# Designing a nanobody against an IreB family protein

An arginine stands out on this target, its long, positively charged side chain reaching from the end of a helix beside a glycine and a tyrosine in the following loop. The target is an IreB family regulatory phosphoprotein from Bacillota, possibly a single domain of it.

Target sequence: MDLTPQERQVLEVVFTALQERGYDPARQLAHFLVTGEPAYITAHRGARTQAQRLDRVRLVEALVRAYLEPQFRPSSSGNDSPHEGGRAGSG

Starting nanobody: QVQLQESGGGLVQPGGSLRLSCAASGLIPGENAMSWYRQAPGKERELVATTNTGGSSTQYADSVKGRFTISRDNAKNTVSLQMNSLKPEDTAVYYCNLESLRGPSGGDYWGQGTQVTVSS

Structure prediction before any mutation:
Amino acid sequence: MDLTPQERQVLEVVFTALQERGYDPARQLAHFLVTGEPAYITAHRGARTQAQRLDRVRLVEALVRAYLEPQFRPSSSGNDSPHEGGRAGSG
Amino acid sequence: QVQLQESGGGLVQPGGSLRLSCAASGLIPGENAMSWYRQAPGKERELVATTNTGGSSTQYADSVKGRFTISRDNAKNTVSLQMNSLKPEDTAVYYCNLESLRGPSGGDYWGQGTQVTVSS
């Protein structure tokens, strides 16, 4: 599941604007994606307005799949610590 | 709320120097970024220099690197911009900005601006 061209463009604007103002862009984006609060994103270069164009659930799903699916594919069992399923109740 | 007051602008010949100062007062968020922007007539406002509370993240526009130095005194809540080797293209109104991105309790505050004119 890849990011759309629009998502990539918006993230580039937001990330670089945060960087230019001296913030940690990953930290600020994480707060925005979790809360929906646009005040976590700088107003510099219109980044706050651009960030509000994102579908946050769709974006987070794409990022989680991109990071985790390669690590837990059925044919990919090579690590010393296979994923241990704690049998927590689904919540 | 936060109030910002710039000072130090003026007329200077090419190659000269000026030092801008910005004093912040009021309820200042503990984590913030203070910056200098400038706006020349007929142009968009642009970021010149920025620094955070700890000074660990300091950045400059390419057009001013090596000539301008931003510095910050947290005890006085003051940010300064030392401008050396000034050029006519540095002529602009310079604005102080304080931004805190801590969610709804954050803020974005601007000073009134101070004119810098570099003319032969």

Every structure here is modeled, so each effect on binding is a prediction and not a measurement. Residues are numbered sequentially along each chain, without an antibody numbering scheme. All mutations are in the nanobody's binding loops, CDR1 to CDR3. Each variant is built on and compared with the best design so far, the incumbent. The first incumbent is the starting nanobody, which cannot be placed reliably on the target.

## 1. Positions 50 and 101

Is the predicted effect of Thr50 to Ser with Leu101 to Phe positive, negative, or null? Negative. The CDR2 mutation removes a methyl group, and the CDR3 mutation adds an aromatic ring. Neither parent nor variant docks convincingly, so contacts cannot explain the decline. Both mutations are dropped.

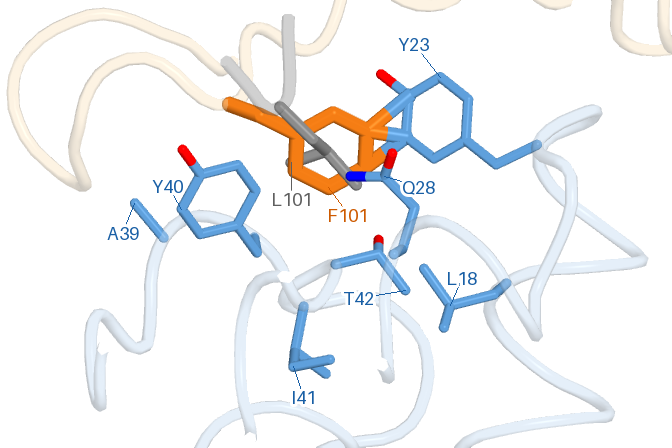
Leu101 to Phe near the target's Tyr23, Gln28 and Tyr40, with the old side chain gray, the new one orange and target residues blue. These views use one predicted model apiece and draw its polar contacts as dashes; the text counts only contacts that most of the models share.

## 2. Position 55

Suppose we introduce Gly55 to Ser: what happens to binding? It is predicted to increase. A credible binding pose emerges, with this CDR2 serine grazing the target's Gly22. So light a contact explains little, though replacing a flexible glycine may steady the loop. This variant becomes the incumbent.

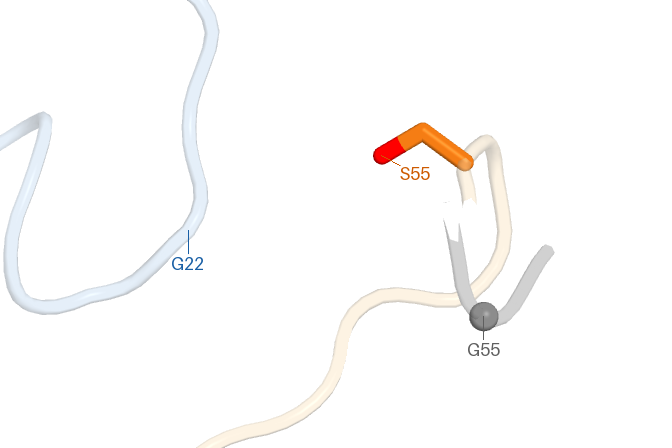
Gly55 to Ser beside the target's Gly22, with the old binder laid onto the new pose.

## 3. Positions 100 and 103

Does modeled binding get worse or better with Ser100 to Val and Gly103 to Ser? Worse, most likely. In the incumbent's CDR3, Ser100 has no lasting contact, while Gly103 brushes the target's Glu37, Ala39 and Tyr40. The variant's placement becomes uncertain. Either mutation might disturb the loop's shape, and neither is kept.

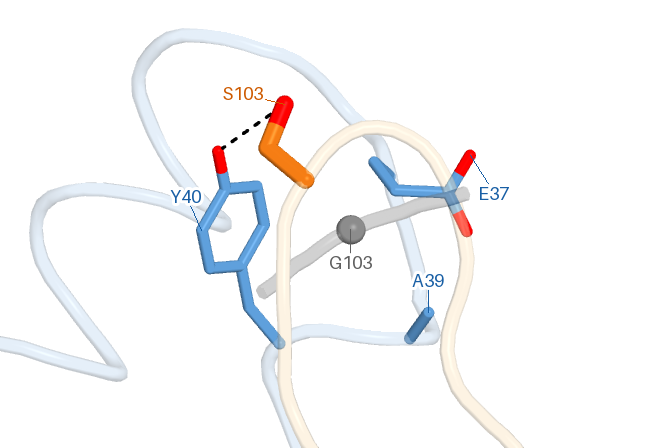
Gly103 to Ser near the target's Glu37, Ala39 and Tyr40.

## 4. Position 97

Is the computed effect of Asn97 to Phe on affinity positive, negative, or null? Roughly null. Asn97, at the base of CDR3, hydrogen-bonds to the target's Arg21, which the ring only skims. The nanobody's framework also loses contacts, Tyr37 with the target's His44 and Leu47 with Glu20 and His44.

In exchange, the nanobody's Glu31 rests against the target's Tyr23, its Ala33 backbone hydrogen-bonds to that tyrosine, and its Asp108 forms a salt bridge with the target's Arg48. Gains and losses appear to cancel, and Asn97 stays.

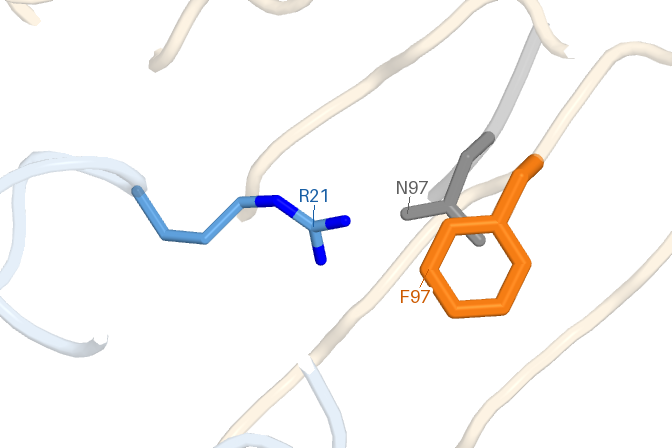
Asn97 to Phe beside the target's Arg21.

## 5. Positions 55 and 57

If we make Ser55 to Tyr and Ser57 to Trp, what happens to binding? The prediction is a decrease. Both CDR2 serines lie by the target's Gly22, with Ser57 nestled against it and hydrogen-bonded to its backbone. With the aromatics, no dependable pose remains. Their combined bulk may be too much for such a close approach, so the serines stay.

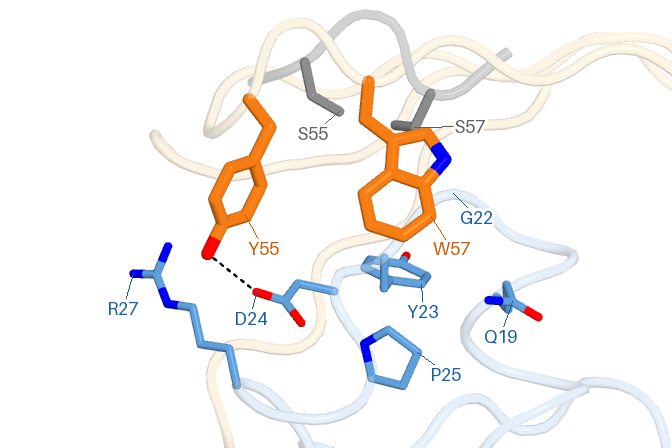
Ser55 to Tyr and Ser57 to Trp near the target's Gly22, Tyr23 and Asp24.

## 6. Positions 35, 99 and 103

Do Ser35 to Tyr, Glu99 to Arg and Gly103 to Ser make predicted binding worse or better? Much worse. Ser35 in CDR1 hydrogen-bonds to the target's Arg21. Glu99 in CDR3 forms a salt bridge with that arginine and hydrogen-bonds to the target's Tyr23, Thr42 and Ala43 backbone, while Gly103 makes only glancing contact.

The variant cannot be docked with confidence. Putting a positive charge beside Arg21 is a plausible cause, but the mutations are not tested separately. All are discarded.

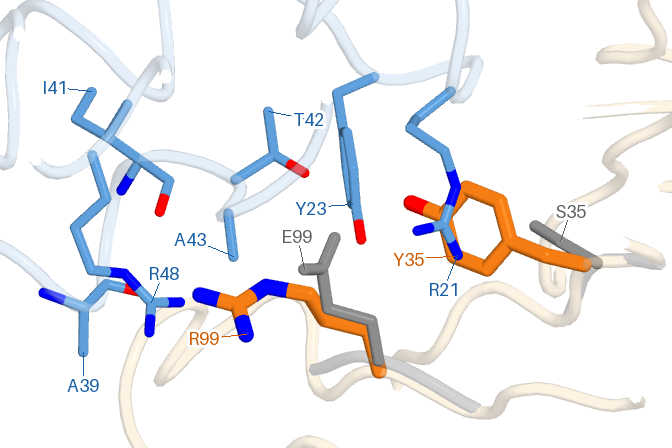
Glu99 to Arg and Ser35 to Tyr near the target's Arg21, Tyr23 and Thr42, with the variant laid onto the earlier design's pose.

## 7. Positions 35 and 57

Is the expected effect of Ser35 to Arg with Ser57 to Leu positive, negative, or null? Negative. The serines' hydroxyls can bond to the target's Arg21 and Gly22 backbone, respectively, and without them the pose is unresolved. Arginine may crowd or repel Arg21, and leucine's side chain cannot form hydrogen bonds. The incumbent stands.

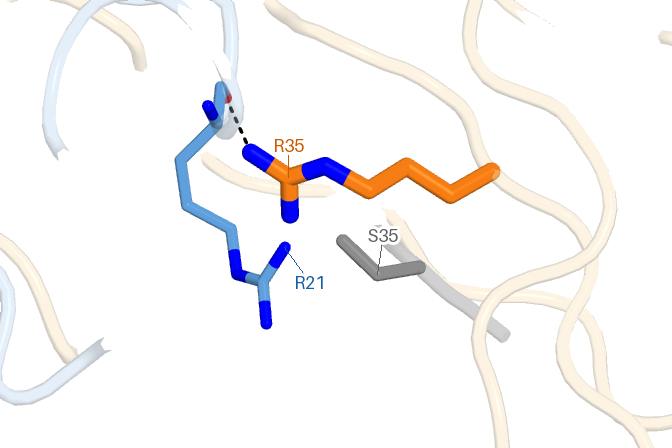
Ser35 to Arg beside the target's Arg21.

## 8. Positions 31 and 103

What happens to binding when we introduce Glu31 to Asp and Gly103 to Pro? It increases in the model. Position 31 in CDR1 has no persistent contact either way. Pro103 settles against the target's Glu37, Ala39 and Tyr40, which glycine merely brushed, although the nanobody's Leu101 loses a backbone hydrogen bond to the target's Gln28.

Proline offers a nonpolar surface and stiffens a loop, which could explain the gain, but its share is not isolated. Both mutations carry forward.

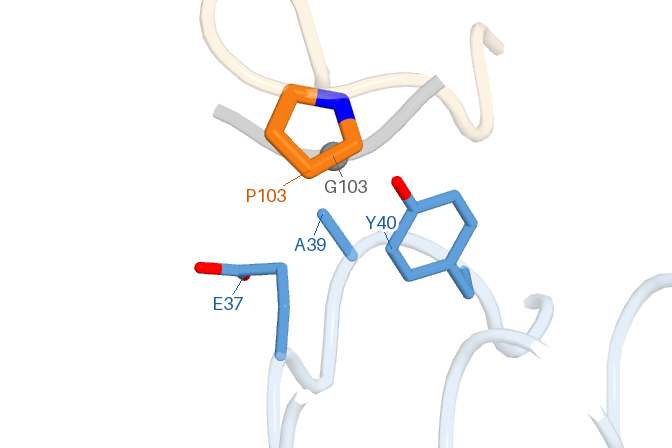
Gly103 to Pro against the target's Glu37, Ala39 and Tyr40.

## 9. Positions 57 and 102

Does binding get worse or better with Ser57 to Asn and Arg102 to Gly? Better, by prediction. Ser57 now only grazes the target's Gly22, whereas the longer asparagine lies against it and hydrogen-bonds to its backbone. In CDR3, Arg102's faint contact with the target's Ala39 gives way to a hydrogen bond between the two backbones. Either bond could help, and both mutations join the incumbent.

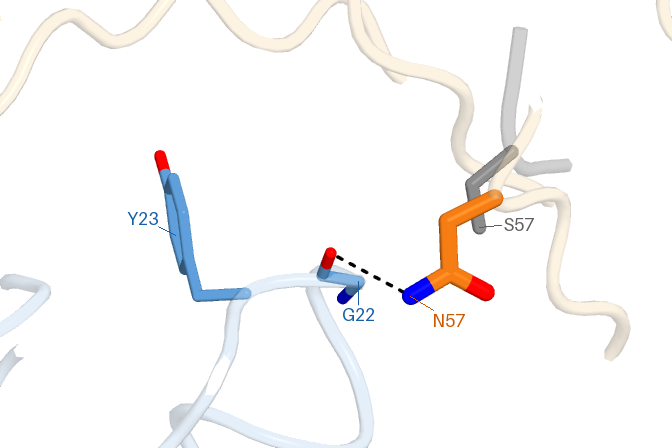
Ser57 to Asn beside the target's Gly22 and Tyr23.

## 10. Positions 102 and 108

Is the modeled effect of Gly102 to Asp with Asp108 to Glu positive, negative, or null? Negative. Asp102 loses the backbone bond to the target's Ala39, although neighboring Pro103 gains contact with that alanine. Position 108, later in CDR3, just reaches the target's Ala43 with either acid. The missing bond is the likelier cause, and neither mutation is retained.

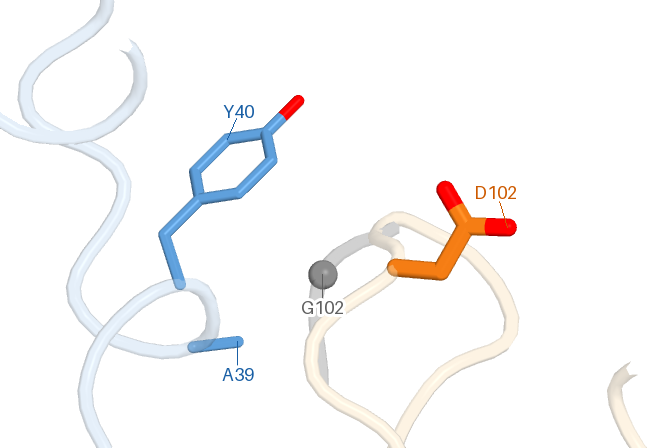
Gly102 to Asp near the target's Ala39 and Tyr40.

## 11. Positions 59 and 101

Say we introduce Gln59 to Ser and Leu101 to Ile: what happens to binding? It is predicted to fall sharply. Gln59 in CDR2 skims the target's Gln19, Glu20 and Gly22, while serine hydrogen-bonds to the Glu20 backbone. Leu101 fits against the target's Tyr23, Gln28, Tyr40, Ile41 and Thr42, but isoleucine loses Ile41 and Thr42.

Isoleucine branches closer to the backbone and may fill this hollow less well, though the serine could also contribute. The incumbent is unchanged.

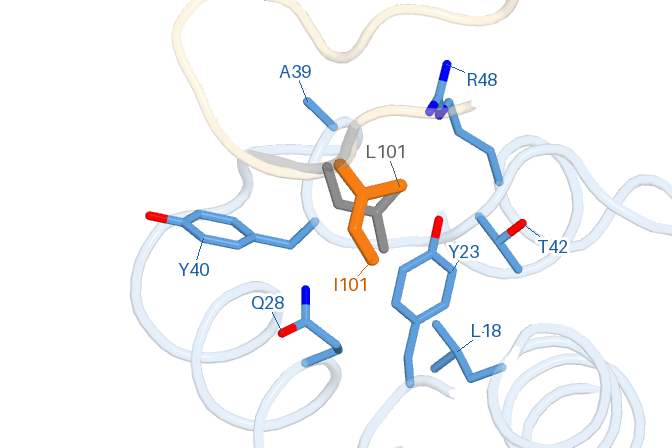
Leu101 to Ile among the target's Tyr23, Gln28, Tyr40 and Thr42.

## 12. Position 102

Does computed binding get worse or better with Gly102 to Ala alone? Far worse. Glycine's backbone bonds to the target's Ala39, and one added methyl group leaves the whole pose in doubt. That bond may need a backbone shape that glycine adopts most easily. Yet designs with arginine or aspartate here still dock, so the contacts do not explain the severity. Gly102 stays.

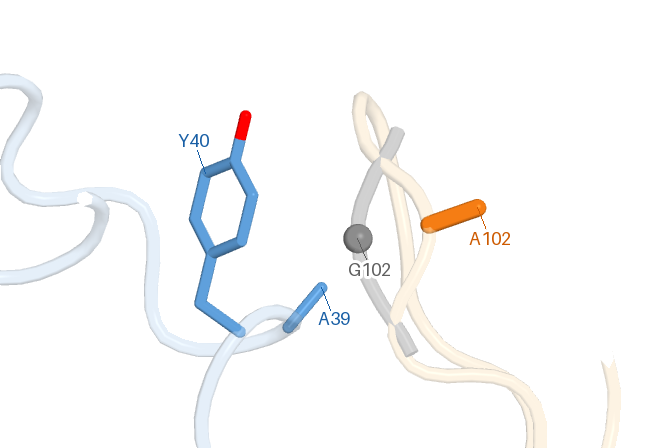
Gly102 to Ala near the target's Ala39 and Tyr40.

## 13. Positions 99 and 103

Is the predicted effect of Glu99 to Asp with Pro103 to Tyr positive, negative, or null? Strongly negative. Glu99 links the target's Arg21, Tyr23, Thr42 and Ala43, and Pro103 leans on its Glu37 and Tyr40. The variant has no trustworthy placement. Aspartate keeps the charge but may lack the reach, while tyrosine trades a compact, rigid ring for a bulky one. Both are rejected.

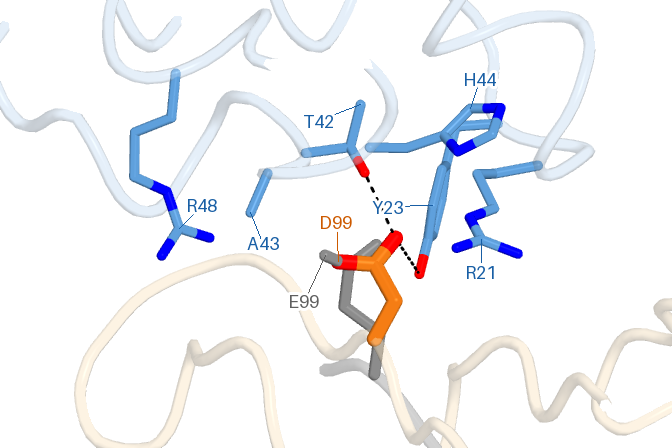
Glu99 to Asp near the target's Arg21, Tyr23, Thr42 and Ala43.

## 14. Positions 35 and 59

If we introduce Ser35 to Gly and Gln59 to Gly, what happens to binding? It is expected to increase. Position 35 gives up its hydrogen bond to the target's Arg21, keeping only a light touch, and position 59 loses its faint contacts around the target's Glu20. Meanwhile, the nanobody's Thr50 gains a hydrogen bond to Arg21. Removing side chains may let the arginine settle against this new partner. Both glycines carry forward.

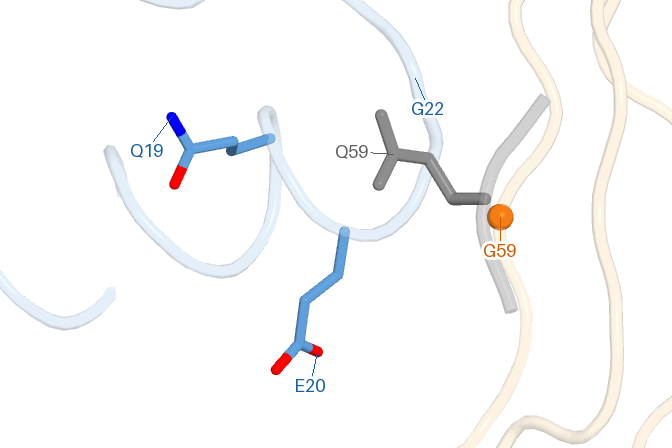
Gln59 to Gly near the target's Gln19, Glu20 and Gly22.

## 15. Positions 101 and 106

Does binding get worse or better with Leu101 to Met and Gly106 to Leu? Worse, according to the prediction. Of leucine's broad contacts, Met101 keeps only the target's Tyr23, plus a backbone hydrogen bond to Gln28. The nanobody's Asn57 also loses its bond to the target's Gly22.

Position 106 in CDR3, previously without steady contact, now presses against the target's Pro38, Ala39 and Arg48 and bonds to Arg48 through its backbone. The nanobody's Glu99 gains a salt bridge to Arg48 too. These additions apparently cannot repay the losses, and the variant is set aside.

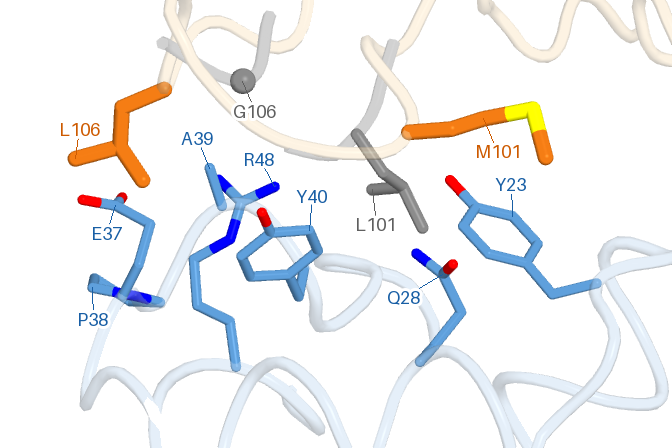
Leu101 to Met and Gly106 to Leu near the target's Tyr23, Gln28, Ala39 and Arg48.

## 16. Positions 54, 57 and 106

Is the computed effect of Gly54 to Arg, Asn57 to Ser and Gly106 to Ala positive, negative, or null? Positive. Position 54 in CDR2 makes no stable contact before or after, and Ala106 gains a slight touch on the target's Ala39. Ser57 gives up asparagine's hydrogen bond to the target's Gly22 backbone, but the nanobody's Ser55 takes over that role. These small shifts do not clearly explain the gain. All three mutations are kept.

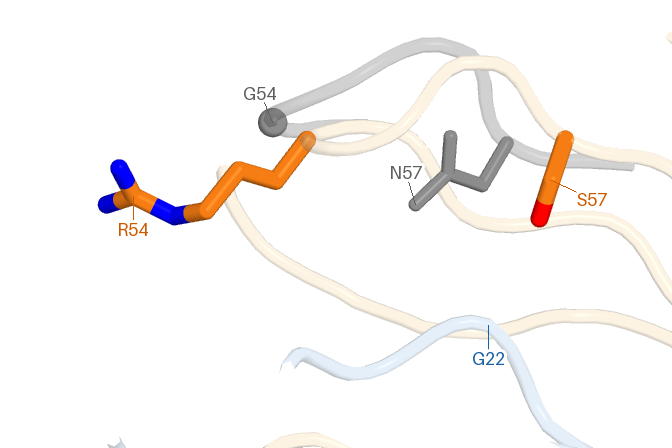
Asn57 to Ser and Gly54 to Arg near the target's Gly22.

## The resulting design

Variant 16 is the best overall, with a confidently modeled interface and predicted binding far better than the start's. It carries Glu31 to Asp, Ser35 to Gly, Gly54 to Arg, Gly55 to Ser, Gln59 to Gly, Arg102 to Gly, Gly103 to Pro and Gly106 to Ala. Position 57 is back to its original serine.

Final nanobody: QVQLQESGGGLVQPGGSLRLSCAASGLIPGDNAMGWYRQAPGKERELVATTNTRSSSTGYADSVKGRFTISRDNAKNTVSLQMNSLKPEDTAVYYCNLESLGPPSAGDYWGQGTQVTVSS

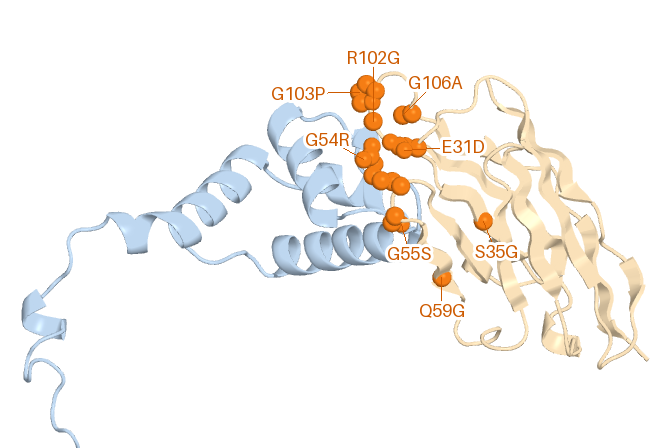
The whole final complex, with the target pale blue, the binder pale orange and side chains that differ from the start as orange spheres.

## What this target wants

Around the target's Arg21, the predictions favor hydrogen-bonding partners and room to settle. The nanobody supplies Tyr37, Thr50 and Asn97, with a small residue at 35, although phenylalanine at 97 does about as well. Its Tyr37 and Leu47 also meet the target's His44. At the target's Arg21 and Gly22 backbone, compact polar side chains are favored, here Asn52 and Ser55.

In CDR3, the predictions favor glutamate at 99, which in the final model bonds to the target's Tyr23, Thr42 and Ala43, though its earlier salt bridge to Arg21 is absent. They favor leucine at 101 for the hollow by the target's Tyr23 and Tyr40, glycine at 102 for backbone pairing with Ala39, and proline at 103 against Glu37 and Tyr40.

They disfavor bulky residues at 35, 55 and 57, a shorter or positive side chain at 99, and replacements for Leu101 or Pro103, though all of this evidence comes from combined mutations. The clearest warning is at position 102, where even alanine alone causes a large predicted loss.